# Interface replacements in a nanobody against a cyanobacterial KH domain

The starting design was a 112-residue nanobody (VHH), modelled against a helical surface of a KH domain-containing protein from Cyanophyceae.

Target sequence: MPDYATLTRLLIEPLVEDPASLHIDLEATCGGGRIWVRVSFDNQDKGRVFGRGGRTLTAIRQILISSALMVGQRLNVEVHNPMARPDHPSRRGDWA

Starting nanobody: EVQLVESGGGLVQAGGSLRLSCVASGITISKSIMAWYRQPPGNERDWVATIVRSYLIYADSVKGRFTVSRDNAKNTLYLQMNSLEPEDTATYYCWDLLREIWGQGTLVTVSS

A model of the two together, with the target as the first chain:
């Protein structure tokens, strides 16, 4: 079974300036049939992570979705603003 | 300068095999996120497979028939294609995710 957190980090970490700014959260819904991969990073890295015309992020989504399909899961990738206010703590514990 | 050059395409009968090569210069493929894509005639470019470190990820349509590998001494990415079907007919491209660089492509035609 794919380790989605590790795979997501391998794909995105090289695109961000500060690896410590990259946060990845996984949530399973629908009895484990659907995986939500939530990613945040410094806004300055948005251009590199998305790539020209969003092509890089699209490629990352395709890789993750296909990894999930290999084991009968559906997967969504969501990119979140890392500047979220501290009174909305991340499930990843980034504000602990 | 980073360059990716695909080769090994050609005409093959259904059920046959081909091995495509992608020779890289200006990057080290073992430290890169490399992928194969294909563009069937008149269609959009579709993802085929990705290699990142020890992870090998395949599109469902090619799983079990195609294998990605690399030869680090030659800085070359390979796509071994077995049990080819007419639906595999496409121009095949290698791609470097980090640098957003494509090769020129190599045409694979699978005849029935």
């Amino acid at each position: 079974m794919p380790d989605y957190a590790t795979l997501t980090r391998l794909l995105i970490e090289p695109l961000v300036e500060d690896p410590a700014s990259l946060h990845i959260d996984l949530e399973a819904t629908c009895g484990g049939g659907r995986i939500w991969v939530r990613v945040s990073f410094d806004n300055q890295d948005k251009g590199r992570v998305f790539g020209r015309g969003g092509r890089t992020l699209t490629a990352i989504r395709q890789i993750l979705i296909s990894s999930a399909l290999m084991v009968g899961q559906r997967l969504n990738v969501e990119v979140h603003n890392p500047m979220a206010r501290p009174d909305h703590p991340s499930r990843r514990g980034d504000w602990a | 300068e980073v360059q990716l050059v695909e080769s090994g395409g050609g005409l093959v009968q259904a059920g046959g095999s081909l091995r495509l090569s992608c020779v890289a210069s200006g990057i080290t493929i073992s430290k890169s996120i490399m992928a194969w894509y294909r563009q069937p005639p008149g269609n959009e470019r579709d993802w085929v497979a990705t290699i990142v470190r020890s992870y090998l990820i395949y599109a469902d349509s090619v799983k079990g028939r195609f294998t990605v590998s690399r030869d680090n001494a030659k800085n070359t990415l390979y796509l071994q294609m077995n049990s080819l079907e007419p639906e595999d007919t496409a121009t095949y491209y290698c791609w470097d995710l980090l640098r957003e660089i494509w090769g020129q492509g190599t045409l694979v035609t699978v005849s029935s």

Numbering is sequential along each chain, not by an antibody scheme. None of these binders was made or tested; all structures and binding effects are predictions.

CDR2 covered two stretches of target helix: V52, R53 and Y55 gathered around target L10, while T50 and I57 met target I63. In CDR3, W95, L97 and L98 lay against the target's A59, T56 and P14/L15, respectively, and E100 hydrogen-bonded to target T56. CDR1's I33 touched target L11, and framework residues W47 and K63 reached the target's Q62/S66 and M70.

Each mutant was built on the best design so far, called the baseline.

## 1. Y55→R + E100→Q

Grafting Y55→R + E100→Q onto the baseline greatly loosened its predicted grip. Y55 had covered target T6, L7 and L10, and E100 had bonded to target T56; the mutant had no reliable placement. A charge beside leucines or the loss of the acid could each have been responsible.

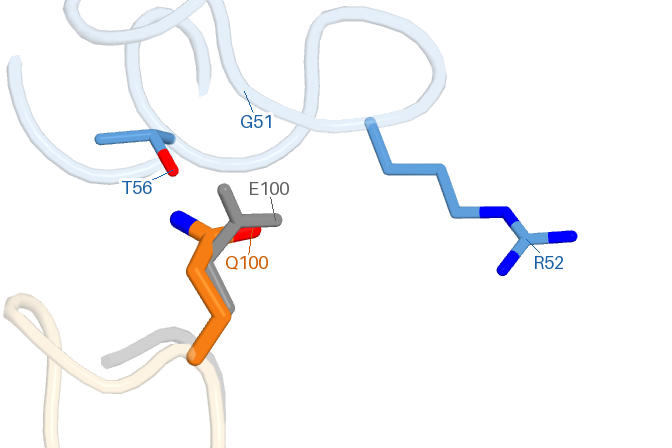
E100→Q near target G51, R52 and T56, with the old side chain gray, the new one orange and target residues blue. Only one of the repeated predictions is pictured each time, with dashes for its possible hydrogen bonds; the text goes by what most predictions agree on, which may be fewer bonds.

## 2. L97→Y

The L97→Y variant probably bound far less strongly. Leucine had rested against target T56, and with tyrosine no convincing complex emerged. The larger, hydroxyl-bearing ring may have fitted poorly in these mostly nonpolar surroundings.

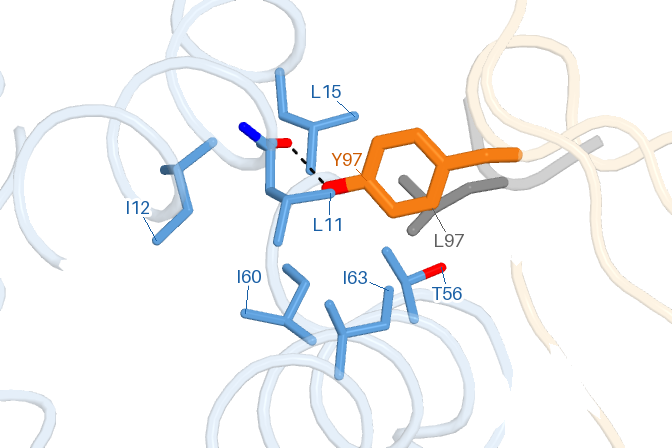
L97→Y among target L11, L15, T56 and I60.

## 3. R53→L + I57→P

With R53→L + I57→P installed, the binder was predicted to be far inferior. R53 had touched target L10, and I57 had spanned target I63, S66 and S67; the mutant's position was uncertain. Proline removes a backbone NH and might have distorted CDR2, though neither replacement was isolated.

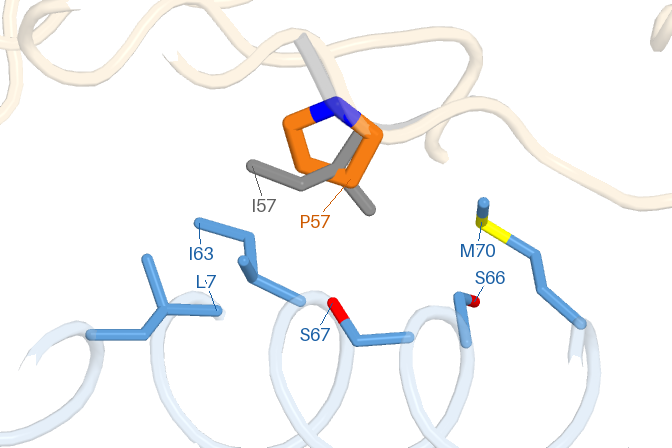
I57→P beside target I63, S66 and S67.

## 4. T50→E

Against T50→E, the baseline was predicted to be much the better binder. Threonine had sat against target I63, and the glutamate version could not be placed reliably. Burying a longer, charged side chain against isoleucine was probably costly.

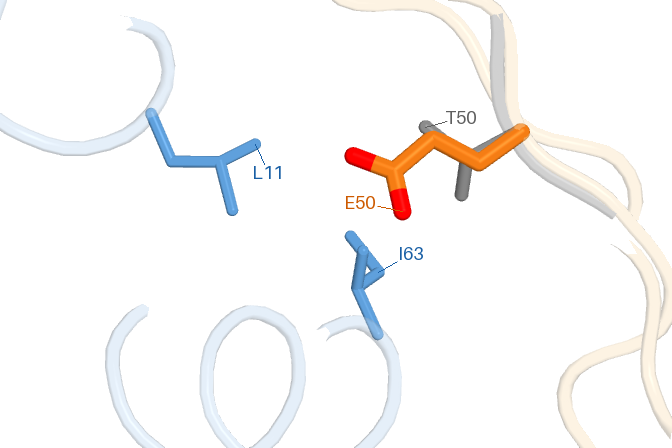
T50→E near target L11 and I63.

## 5. V52→W + W95→I

Adding V52→W + W95→I sharply weakened the modelled grip. V52 had met target L10 and W95 had covered target A59, but the mutant lacked a trustworthy pose. Crowding at 52, a gap at 95, or both could explain this.

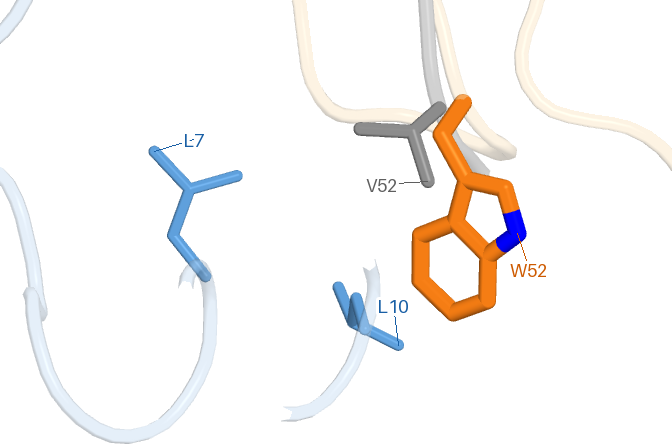
V52→W next to target L7 and L10.

## 6. E100→K

The E100→K variant was expected to bind much more weakly. Glutamate had hydrogen-bonded to target T56; lysine left the binding arrangement unresolved. With target R52 and R55 in the area, charge repulsion was a plausible cause.

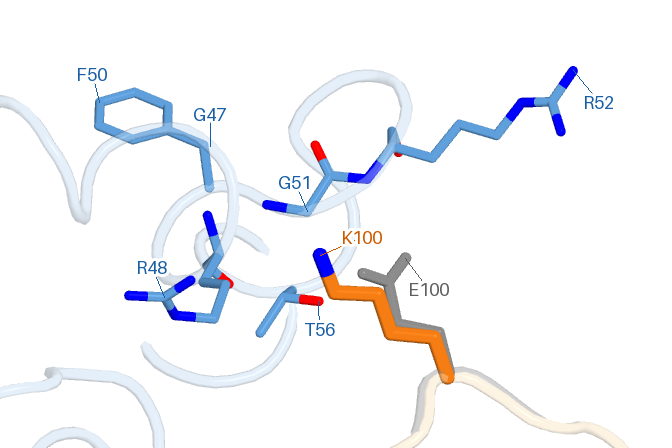
E100→K near target R48, R52 and T56.

## 7. I57→Y

Carrying I57→Y, the binder came out far inferior in the predictions. Isoleucine had fitted against target I63, S66 and S67, whereas tyrosine gave no dependable complex. This helix face apparently suited a compact branched side chain better than a long ring.

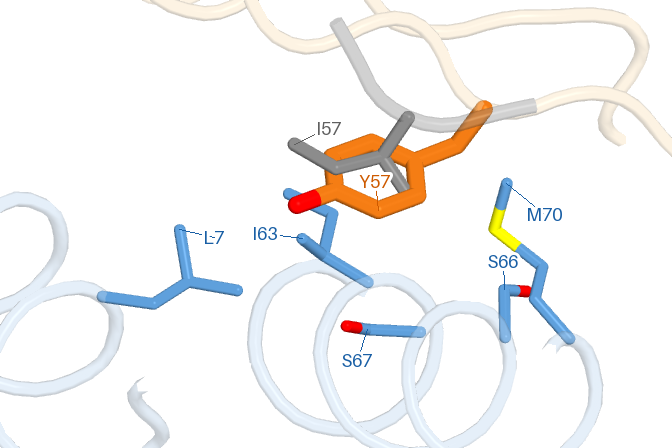
I57→Y alongside target I63, S66, S67 and M70.

## 8. R53→T + Y55→W

Set against R53→T + Y55→W, the baseline remained the stronger predicted binder by a wide margin. Both original residues had touched target L10, and the mutant's placement was doubtful. Threonine may have been too short or tryptophan too bulky.

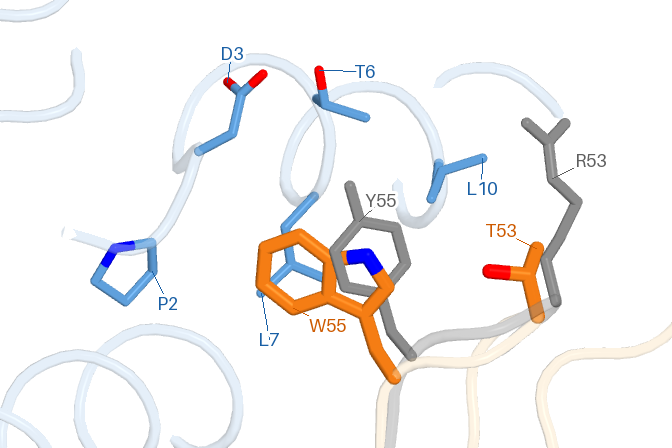
R53→T + Y55→W around target T6, L7 and L10.

## 9. S54→E + Y55→F

Grafting on S54→E + Y55→F improved the predicted grip, and this became the baseline. F55 covered target T6, L7 and L10 just as tyrosine had, while neither serine nor glutamate at 54 made steady contact. Dropping the hydroxyl may have suited the leucine patch, but the unchanged contacts could not say which replacement helped.

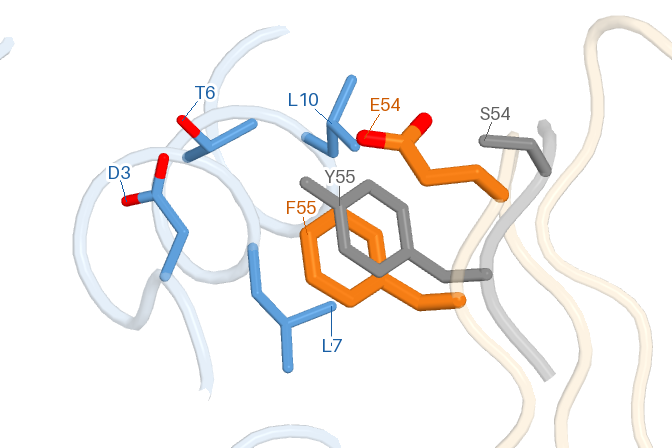
S54→E + Y55→F near target D3, T6, L7 and L10.

## 10. W95→K

The W95→K variant probably bound far less tightly. Tryptophan had lain over target A59, and lysine produced no credible pose. Alanine's tiny side chain leaves room for a broad ring, which a flexible, charged chain would presumably replace poorly.

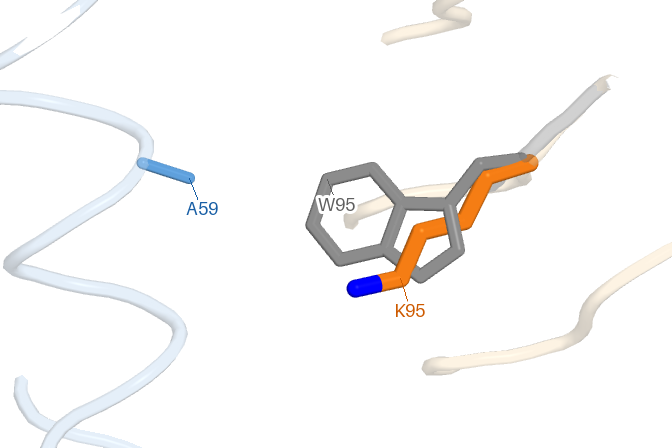
W95→K opposite target A59.

## 11. L97→V + E100→Q

With L97→V + E100→Q in place, the binder was computed to be much poorer. Both original residues had engaged target T56, and the mutant's position could not be settled. Shorter reach at 97 or lost charge at 100 might have been enough.

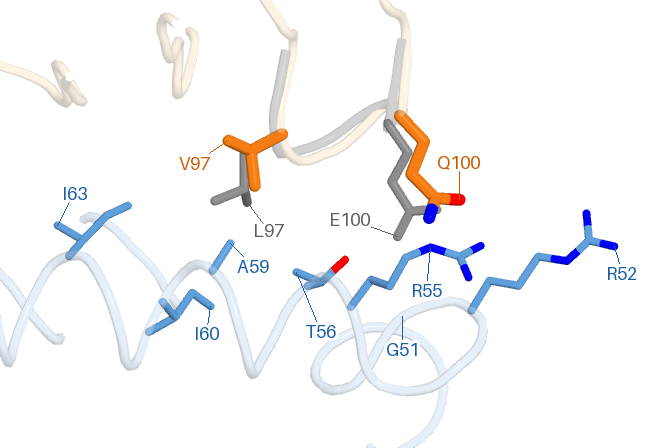
L97→V + E100→Q around target R55, T56 and A59.

## 12. I29→V

With I29→V, the baseline was roughly matched in predicted binding, and I29 stayed. Neither side chain at this CDR1 position held a steady target contact, so trimming one carbon probably mattered little.

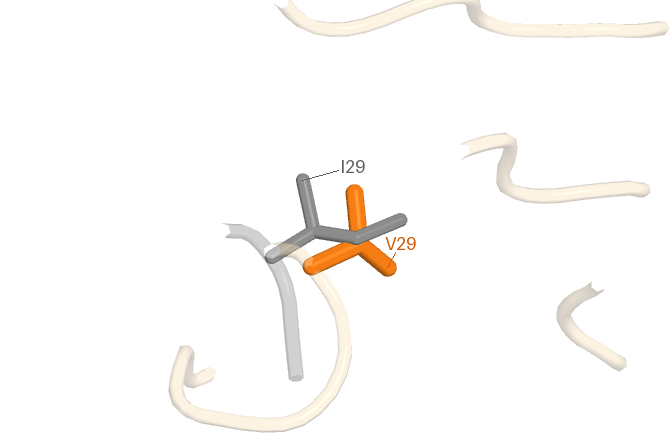
I29→V, with no target residue close enough to draw.

## 13. L97→W

Introducing L97→W greatly reduced the expected grip. Leucine's contact with target T56 gave way to an uncertain complex. As with tyrosine, the ring was probably too bulky for the site.

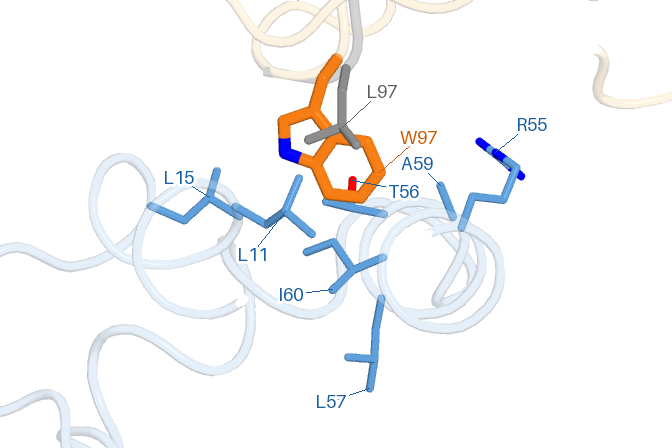
L97→W among target L11, L15, T56 and I60.

## 14. Y58→L

The Y58→L variant was predicted to bind far less strongly. Y58 had only grazed target S66 and M70, yet the mutant had no reliable pose. Such light contacts did not explain the loss; the ring may have supported CDR2's shape.

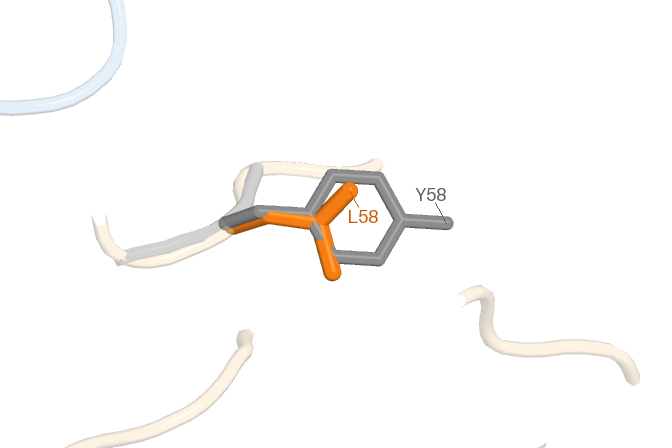
Y58→L, with no target residue within drawing range.

## 15. T50→G

With T50→G installed, the binder was expected to be far inferior. Glycine removed the side chain that had met target I63, and no well-defined complex resulted. Together with the glutamate result, this suggested a need for a small, uncharged side chain that still filled the space.

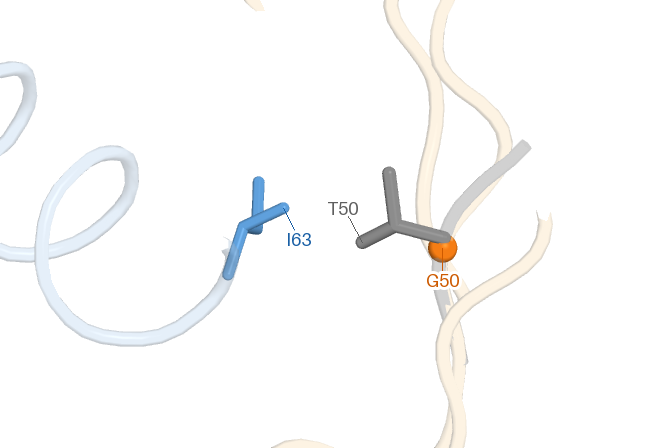
T50→G opposite target I63.

## 16. E100→D

With E100→D, the baseline was far outperformed in the predictions, and the mutant took its place. Glutamate's hydrogen bond to target T56 was exchanged for a salt bridge from aspartate to target R55. Binder W47 also gained contact with target I63. Being one methylene shorter apparently positioned the same negative charge better for pairing with the arginine.

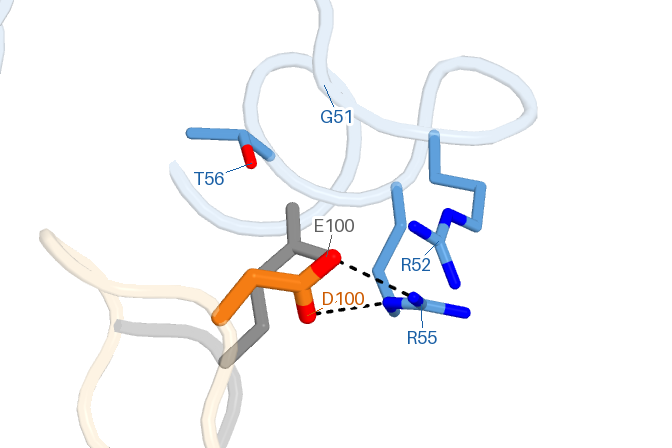
E100→D near target R52, R55 and T56.

## 17. L97→F

Grafting L97→F onto the baseline loosened its modelled grip. Leucine had touched target T56, while phenylalanine also reached target L11, L15, A59 and I60. Wider contact did not mean a better fit: the ring may have crowded the site, consistent with the larger losses for tyrosine and tryptophan.

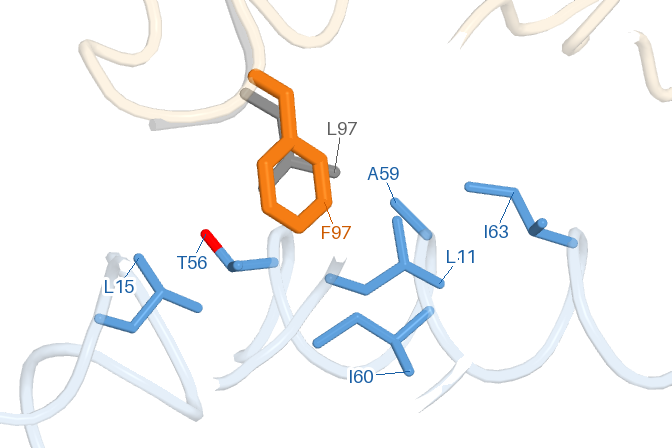
L97→F among target L11, L15, T56, A59 and I60.

## 18. D100→Q

The D100→Q variant probably bound much less strongly. The salt bridge to target R55 disappeared, and neither glutamine's hydrogen bond to target T56 nor a new contact between binder I57 and target M70 made up for it. This supported the charge pair as the source of aspartate's advantage.

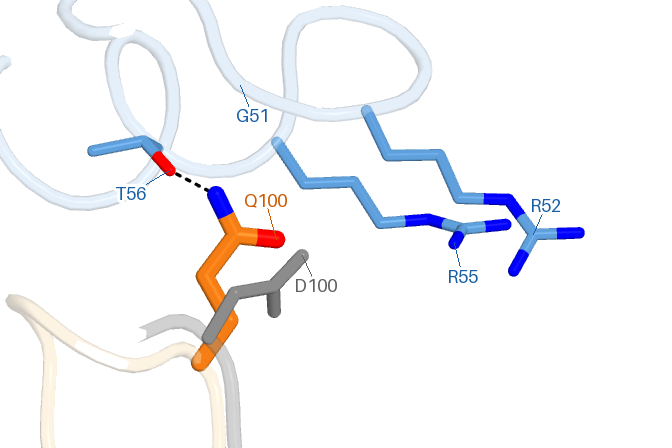
D100→Q near target R52, R55 and T56.

## 19. L98→V

With L98→V installed, the binder was predicted to be superior, and the replacement was kept. Leucine had touched target P14 and L15, whereas valine touched only P14. The smaller side chain may have let CDR3 settle more comfortably, though the contacts alone did not explain the gain.

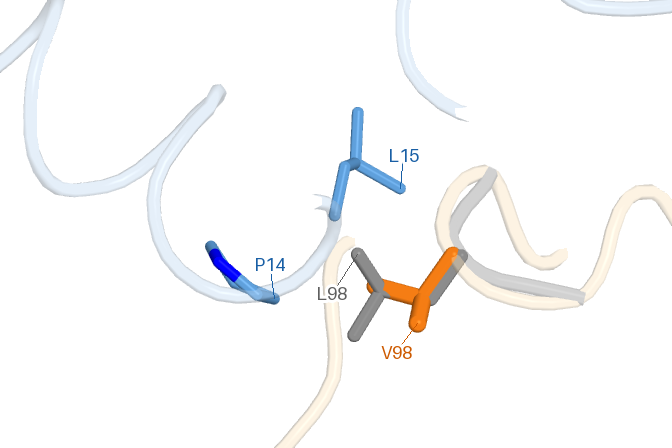
L98→V beside target P14 and L15.

## The resulting design

The best design carried S54→E + Y55→F + L98→V + E100→D. It had a confidently modelled interface and was predicted to bind far better than the start.

Final nanobody: EVQLVESGGGLVQAGGSLRLSCVASGITISKSIMAWYRQPPGNERDWVATIVREFLIYADSVKGRFTVSRDNAKNTLYLQMNSLEPEDTATYYCWDLVRDIWGQGTLVTVSS

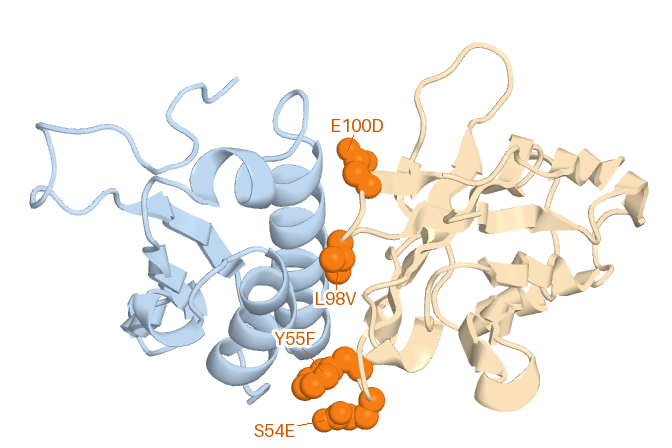
The whole final complex, with the target pale blue, the binder pale orange and side chains that differ from the start as orange spheres.

## What this target wants from a binder

The predictions favored a closely fitted, largely nonpolar interface with a well-placed charge pair. The clearest preference was for aspartate at binder position 100, facing target R55. Glutamate, glutamine and lysine all fared much worse.

Around target T6, L7 and L10, the favored arrangement was F55 with R53 alongside, although F55's benefit was never separated from that of E54, which made no steady contact. Around target I63 and S66, the models preferred small T50 and branched I57, supported by W47. In CDR3, they favored broad W95 over target R55 and A59, medium-sized L97 at target T56, and compact V98 at target P14. Binder I33 and K63 kept their contacts with target L11 and M70 but were never varied.

The predictions argued against aromatic rings at binder 97, tyrosine at 57, glutamate or glycine at 50, lysine at 95, and leucine in place of the lightly contacting Y58. Side-chain size and charge placement were better guides than how much of the target a residue touched.